Substitutions in an antibody Fv against XisI

The target was the XisI protein from Gammaproteobacteria: MQHIEQYLMSCRELTAFCSQNGWIDKDTLCYEILEENDHHVIAFVQFDEIIMEGSGRIAGRIPCQGRLCLTLDRFGQVSRAELL

The starting Fv, numbered sequentially along its heavy (H:) and light (L:) chains, was: VH: EVQLLESGGGLVQPGGSLRLSCAASGFTFSSHAMSWVRQAPGKGLEWVSSISKSGSSTYYADSVKGRFTISRDNSKNTLYLQMNSLRAEDTAVYYCARRILSSIGSNRGRPVWGQGTTVTVSS VL: QAVLTQPASLSASPGASASLTCTLRSGISVGDYIMYWYQQKPGSPPQYLLRYSSDSAKQQGSGVPSRFSGSKDASANAGILLISGLQSEDEADYYCMIRHSIVLVFGGGTKLTVL

The predicted pose of the binder on its target:
């Protein structure tokens, strides 16, 4: 479980859920494991996308979410992530 | 084992202030976004405010913006709600709530609520 | 427009089934959310019942009888709480909820009366 969380915190695939090419606010990142076996984990992920003004002021926040399939190797480590 | 205990409720006059606290135990508090939810007598559940894991992002219902401030102290496992300029319509039981961050079917993954603390705003 | 809409009340007989709906506003889709359900009896805090994303991704709360179940009706853009075999202790208020990032969104609640 902690290795899944650690993977999601650094996961590049989350950018595909952003709608405005903003920054991912990982402080708002949360997830639920929808399905889990020896071969994969399906995670439902939610977070805010931050849209910044040139001044550094936050122009807006957009809720983002999606599902990832995380393929596990024989040692239980994530070897691949695919968007669902 | 997961517990949330609200405190700080009481009777105040309109225009007054109160600070609510929520003591958390049995989980890693700093890993969870937290919320305040209230319920006025005879009414439904109303989300009030949420705060991100570190406290860097805060969100408020329109009905409380500018008057309420959510905060947390992760070193003390405590969530706070500073309520200023209180109005009669703020009368409610206030609950703190933890969001789900773990797998489906786990007791660690279920929503957790406190027992609530009562705020009464009355002349 | 409210984000989640529940009927204010519903009546059903003991032994029958009750189907409680929670409809999302236009612009968001029930297929994109996990639907959470809570039961509240007079004088008590809300109690978690279950959550439902799909038939393969759902969770029954601890101690919640199997006669409570969740589903979705995509054409109605709604989550559904089904209570079969109604008993008198099922008389309560029922709330739906979704998470929208770190913000919680509640329906207005349905008062279920068992007559």
């Amino acid at each position: 479980m902690q290795h899944i969380e650690q993977y999601l915190m650094s996961c590049r695939e989350l950018t595909a859920f952003c709608s405005q090419n903003g920054w991912i606010d990982k402080d708002t990142l949360c997830y639920e494991i929808l399905e889990e076996n020896d071969h994969h984990v399906i995670a439902f992920v939610q977070f805010d996308e931050i849209i910044m003004e040139g001044s550094g002021r936050i122009a807006g926040r957009i809720p983002c979410q999606g599902r990832l399939c995380l393929t596990l190797d024989r040692f239980g480590q994530v070897s691949r992530a695919e968007l669902l | 084992e997961v517990q949330l205990l609200e405190s700080g409720g009481g009777l105040v006059q309109p225009g007054g202030s109160l600070r609510l606290s929520c003591a958390a135990s049995g989980f890693t508090f700093s890993s969870h976004a937290m919320s305040w939810v209230r319920q006025a007598p005879g009414k439904g559940l109303e989300w009030v405010s949420s705060i991100s894991k570190s406290g860097s992002s805060t969100y408020y219902a329109d009905s409380v913006k500018g008057r309420f401030t959510i905060s947390r102290d992760n070193s003390k496992n405590t969530l706070y709600l500073q309520m200023n300029s209180l109005r009669a319509e703020d009368t409610a039981v206030y609950y703190c709530a933890r969001r789900i961050l773990s797998s489906i079917g786990s007791n660690r993954g279920r929503p957790v609520w406190g027992q609530g603390t009562t705020v009464t705003v009355s002349s | 427009q409210a984000v989640l809409t529940q009927p204010a009340s519903l009546s059903a007989s003991p032994g029958a089934s009750a189907s409680l709906t929670c409809t999302l506003r236009s612009g968001i889709s029930v297929g994109d959310y996990i639907m959470y359900w809570y039961q509240q009896k007079p004088g008590s805090p809300p109690q978690y019942l279950l959550r439902y994303s799909s038939d393969s991704a759902k969770q029954q709360g601890s101690g919640v009888p199997s006669r409570f179940s969740g589903s979705k009706d995509a054409s109605a853009n709604a989550g559904i709480l089904l209570i079969s075999g109604l008993q008198s202790e099922d008389e309560a208020d029922y709330y739906c909820m979704i998470r929208h990032s770190i913000v919680l969104v509640f329906g207005g609640g349905t008062k279920l009366t068992v007559l």

All structures and outcomes here were predicted rather than measured, and real binding may differ.

The first design carried L:S53Y in CDR-L2, and the predicted verdict was strongly stabilizing for binding. The serine had only hydrogen-bonded to target R67. Tyrosine kept that bond and laid its ring against target L34, F44 and R67, probably covering a hydrophobic patch that serine was too small to reach. A salt bridge from L:R99 to target E32 was lost. This design became the reference, the best so far and the base for further substitutions.

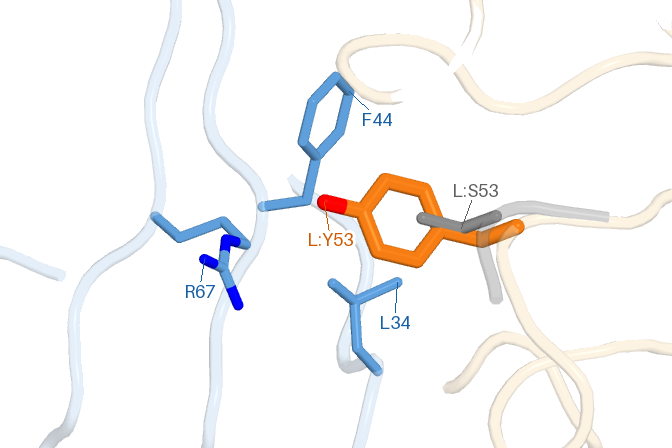
L:S53Y beside target L34, F44 and R67, with the old side chain in gray, the new one in orange and target residues in blue. Each close-up shows one of several predicted models, with close polar atoms joined by dashes; the description keeps to bonds found in a majority of the models.

With L:I102P in CDR-L3, predicted affinity for the target decreased. Isoleucine had rested against target T28, whereas proline only grazed target D48. The neighboring L:S101 also lost its hydrogen bond to that aspartate, suggesting that proline disturbed the loop. A new contact between H:I104 and target M1 did not make up for this, and the reference was kept.

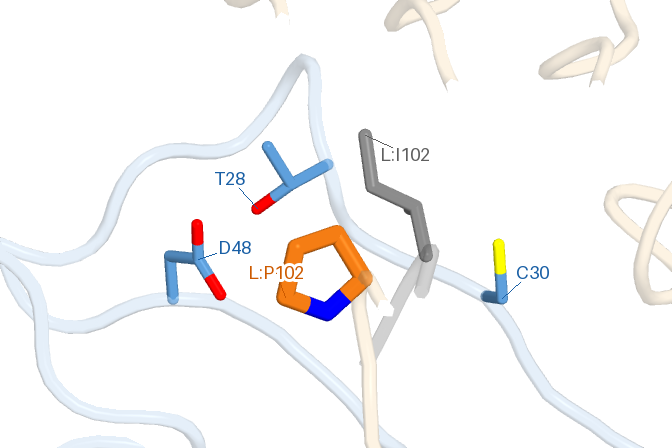
L:I102P with target T28, C30 and D48.

Under H:K53P, H:S57T and H:S102I together, the modelled interface became neither stronger nor weaker. H:P53 still touched target D27 but gave up the lysine's salt bridge to target E5 and its hydrogen bonds to the backbone of target D27 and L29. H:T57 kept a bond to target D25 and traded the bond to R61 for contact with T28, while H:I102, like the serine before it, hardly met the target. The light chain gained some polar contacts and lost others. No substitution could be judged alone, and none was carried forward.

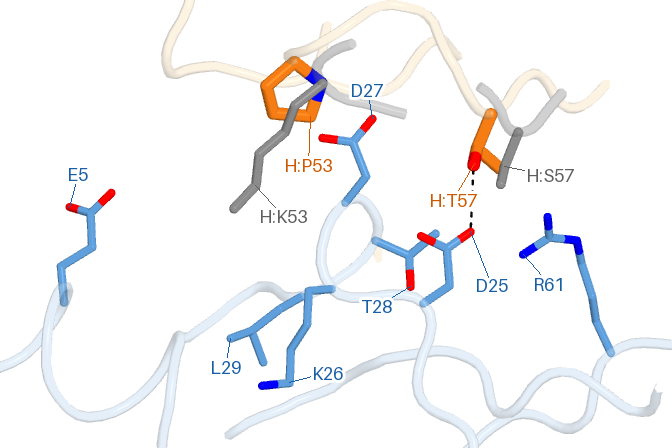
H:S57T and H:K53P among target E5, D25, D27, T28, L29 and R61.

The computed outcome of H:S52Y in CDR-H2 was a less stable complex. Tyrosine stayed against target D27 but lacked the serine's hydrogen bond to it, and the adjacent H:K53 lost its hold on target D27 and L29. The ring was probably too bulky for a loop that sat this close to the target. Although the salt bridge from L:R99 to target E32 returned, the reference kept its serine.

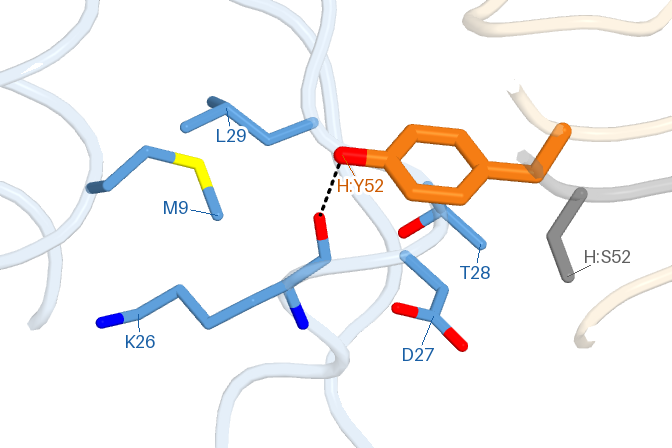
H:S52Y with target M9 and K26 through L29.

For L:H100Y in CDR-L3, the predicted verdict was neutral for binding. Histidine and tyrosine both lay against target P63, so the larger ring and its hydroxyl appeared to add nothing useful. The reference did not change.

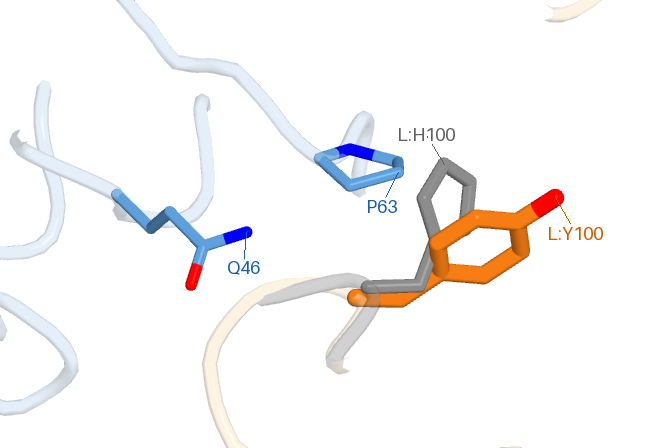
L:H100Y beside target Q46 and P63.

The H:L101N variant's predicted affinity increased. In CDR-H3, leucine had only brushed target Y31. Asparagine settled against target C30 and Y31 and hydrogen-bonded to the Y31 backbone, which suggested that a small amide suited this exposed strand better than a hydrocarbon. Elsewhere, H:I104 gained contact with target E32 and L:Y53 lost contact with target F44. This design became the reference.

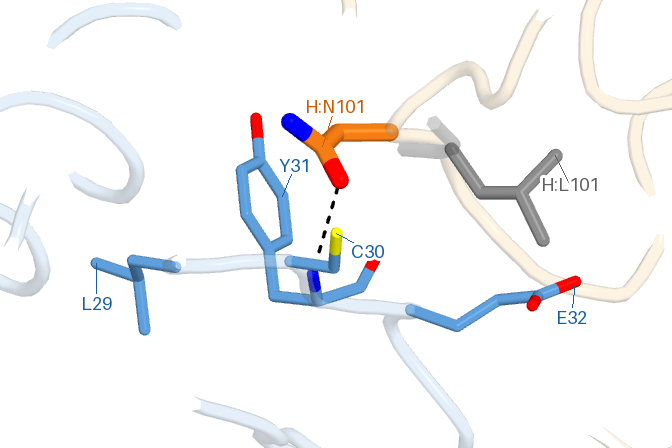
H:L101N along target L29, C30, Y31 and E32.

Under H:N101Y, the interface was predicted to become weaker. Tyrosine touched target E5 and Y31 but did not reproduce the bond to the Y31 backbone. H:R99 also lost a hydrogen bond to target Q46 and H:I104 its contact with target E32, although L:R99 regained its salt bridge. Taken with the leucine result, this pointed to backbone hydrogen bonding mattering more than bulk here. Asparagine stayed.

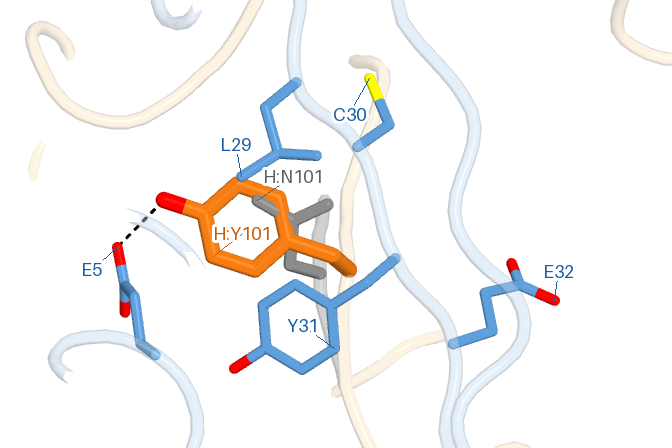
H:N101Y with target E5 and L29 through E32.

H:S56R in CDR-H2 left the computed stability of the complex about unchanged. Serine had hydrogen-bonded to target D27, while arginine made only glancing contact and formed no salt bridge despite its opposite charge. The serine's bond may have been dispensable because other residues of the loop also held that aspartate. The substitution was not kept.

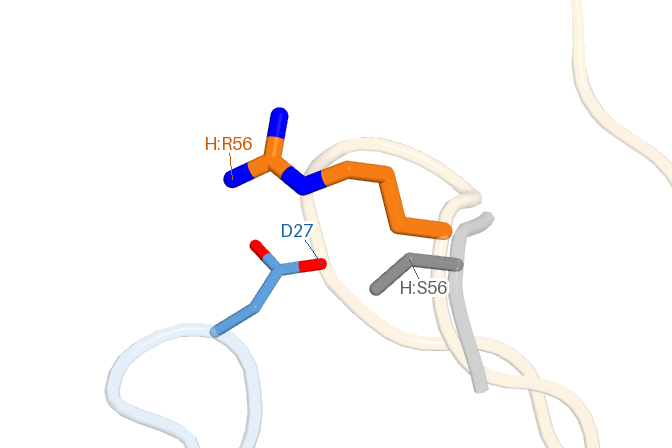
H:S56R next to target D27.

For L:Y53F, the verdict was neutral for predicted binding. Phenylalanine remained against target L34 and R67 but, having no hydroxyl, lost the hydrogen bond to R67. This suggested that the earlier gain over serine had come mostly from the aromatic ring. The reference retained tyrosine.

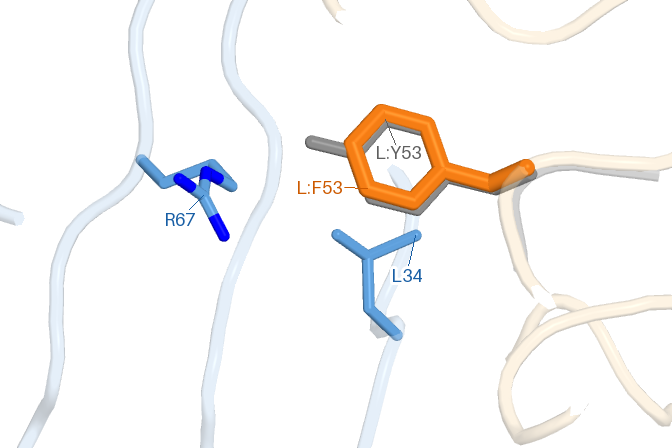
L:Y53F with target L34 and R67.

With L:H100L, expected affinity for the target increased. In the current reference, histidine only skimmed target Q46 and P63, whereas leucine sat firmly against P63. L:Y53 regained contact with target F44, and L:D32 lost a backbone hydrogen bond to target Q65. Tyrosine had also reached the target proline without benefit, so the gain may have reflected a better fit of the branched aliphatic side chain rather than contact alone. This design became the reference.

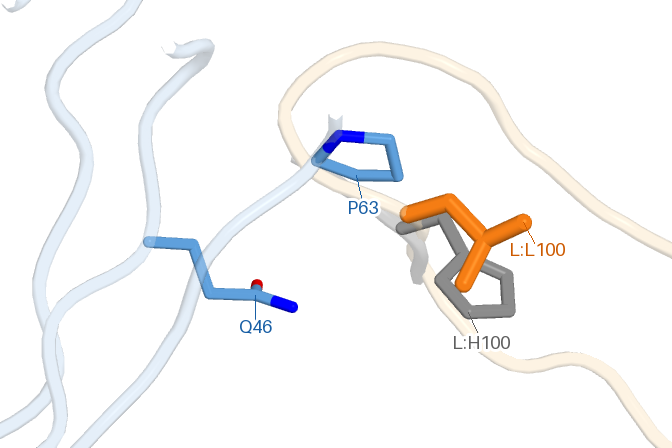
L:H100L beside target Q46 and P63.

Under L:Y36G in CDR-L1, the predicted interface was about as strong as before. The tyrosine, hydrogen-bonded to target E32 in the starting design, had only marginal contact with it in the reference. Glycine made no lasting contact, and H:I104 also lost touch with target E32. The ring seemed to contribute little at this stage, but the substitution was not carried forward.

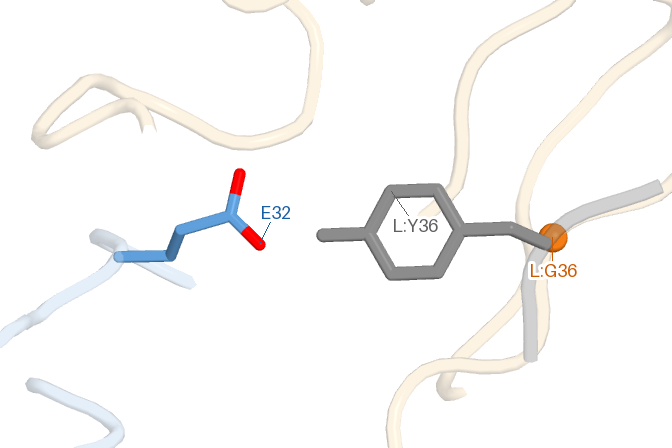
L:Y36G near target E32.

The modelled outcome of combining H:S56G, H:R99E and L:S101G was a destabilized complex. H:G56 lost the hydrogen bond to target D27. H:E99 lost the arginine's bond to target Q46 and most of its contact with C30, and L:G101 lost the serine's bond to target D48 and its close fit against F47 and P63. H:I100 gained contact with target E32. Removing these side chains and bringing a negative charge to an acidic surface could both have hurt, but their effects could not be separated. The reference stood.

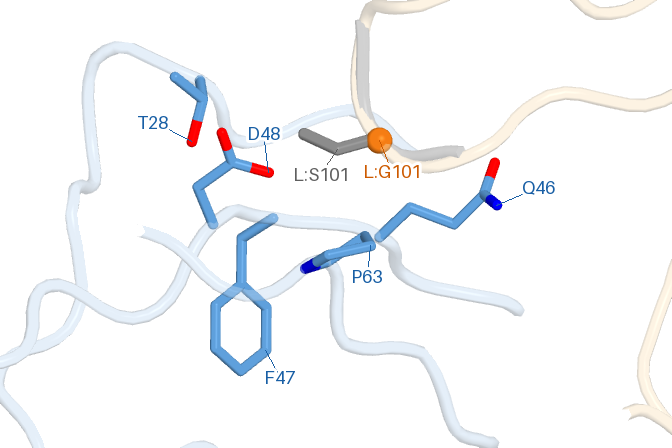
L:S101G with target T28, Q46, F47, D48 and P63.

For H:Y59H, H:I100P and L:R99H together, the predicted verdict was stabilizing for binding. H:H59 kept the tyrosine's hydrogen bond to target D48 and its contact with R61, and L:H99 kept the bond from its own backbone to target Q46. H:P100 lay against target E32, where isoleucine had made no consistent contact. Nearby, H:N101 gained hydrogen bonds to target E5 and Y31, H:S52 reached target T28, and H:I104 lost contact with target E32. Proline may have set CDR-H3 in a favorable shape, but no design isolated its effect. All three substitutions entered the reference.

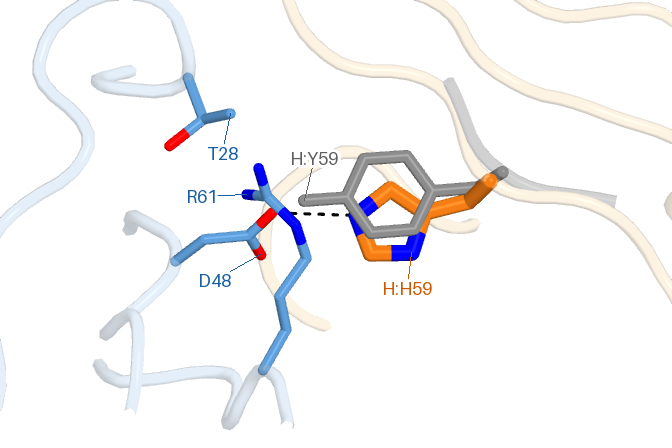
H:Y59H with target T28, D48 and R61.

The H:S52K variant's computed affinity decreased. Lysine bonded to the backbone of target L29 but gave up the serine's hydrogen bond to target D27 and its fit against D27 and T28. As with tyrosine at this position, H:K53 lost its hold on the target, again suggesting that there was room only for a small side chain. L:D32 gained contact with target Q65, but the reference remained as it was.

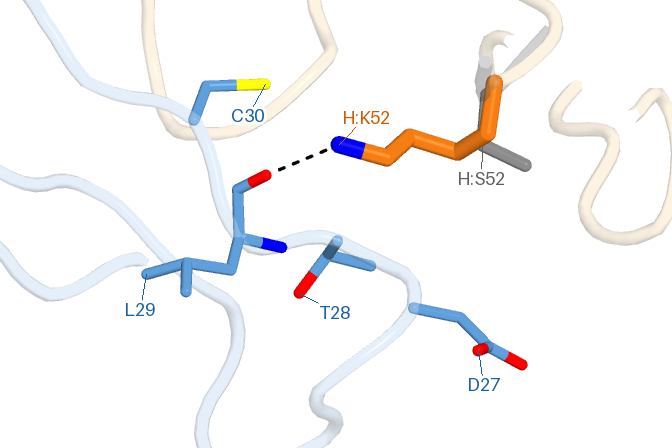
H:S52K with target D27 through C30, the old binder overlaid on the new pose.

Under H:K53D, the interface was expected to become weaker. Lysine had lain against target D27 and hydrogen-bonded to the backbone of target D27 and L29, whereas aspartate scarcely reached D27. H:N101 also lost its newly gained bonds to target E5 and Y31. Proline had removed the same bonds of H:K53 without a net cost, though alongside other substitutions, so repulsion from the acidic target surface may have added to the loss here. Lysine was retained.

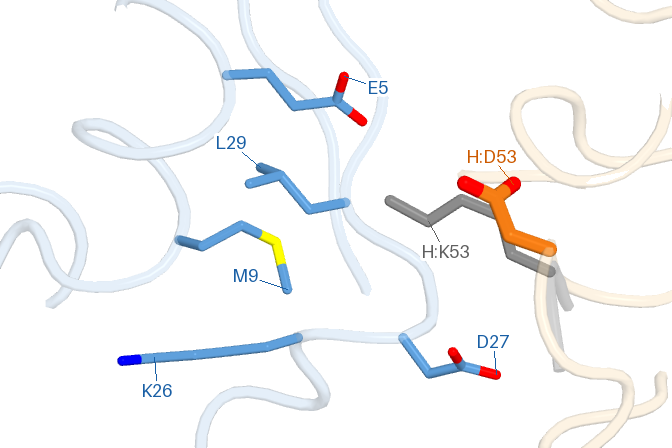
H:K53D among target E5, M9, K26, D27 and L29.

H:S102P in CDR-H3 was predicted to destabilize the complex greatly. In the reference, the serine's backbone paired with the backbone of target Y31 and I33. Proline touched target Y31 and E32 but lost that pairing, probably because it has no amide hydrogen to donate and restricts the shape of the chain. The disruption spread: H:P100 lost contact with target E32, and H:N101 and H:S57 lost their bonds to target E5 and D25, respectively. The substitution was not kept.

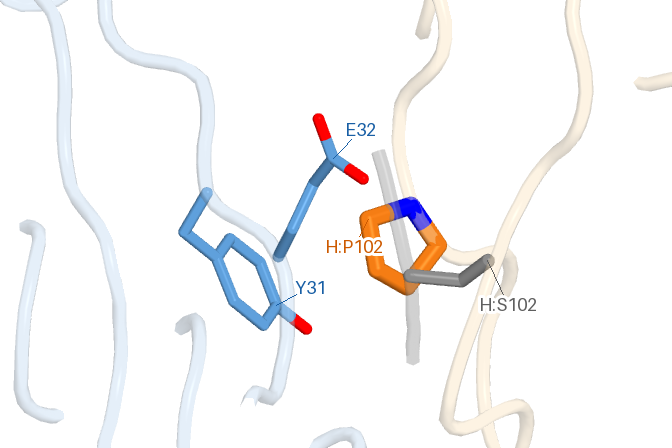
H:S102P beside target Y31 and E32.

The best design overall carried L:S53Y, L:R99H, L:H100L, H:Y59H, H:I100P and H:L101N, and was predicted to bind far better than the start, with a confidently modelled interface. Its sequence was: VH: EVQLLESGGGLVQPGGSLRLSCAASGFTFSSHAMSWVRQAPGKGLEWVSSISKSGSSTHYADSVKGRFTISRDNSKNTLYLQMNSLRAEDTAVYYCARRPNSSIGSNRGRPVWGQGTTVTVSS VL: QAVLTQPASLSASPGASASLTCTLRSGISVGDYIMYWYQQKPGSPPQYLLRYYSDSAKQQGSGVPSRFSGSKDASANAGILLISGLQSEDEADYYCMIHLSIVLVFGGGTKLTVL

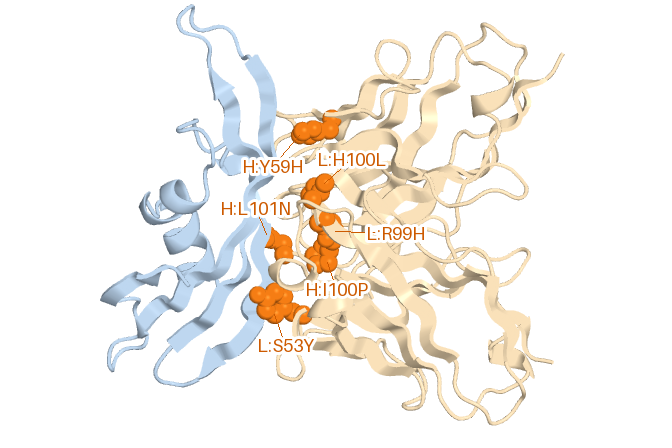
The whole final complex, with the target in pale blue, the binder in pale orange and side chains that differ from the start as orange spheres.

Overall, the predictions favored a binder that covered the target's hydrophobic patches and hydrogen-bonded to its exposed backbone. An aromatic ring at L:53, either tyrosine or phenylalanine, suited the surface around target L34, F44 and R67, and leucine at L:100 suited target P63. Along the target strand from C30 to I33, they favored asparagine at H:101 and a residue at H:102 whose backbone was free to pair. Around target D27, they favored a small hydrogen-bonding serine at H:52 and lysine over aspartate at H:53. Support for H:H59, H:R99, H:P100, L:H99 and L:S101 came only from combined substitutions, while H:56 and L:36 tolerated the single changes tried.

The predictions disfavored large side chains at H:52, leucine or tyrosine at H:101, and added negative charge facing this acidic surface. Proline depended on position: it was compatible with an improved design at H:100, but was disfavored at L:102 and most of all at H:102, where the backbone itself formed the contact.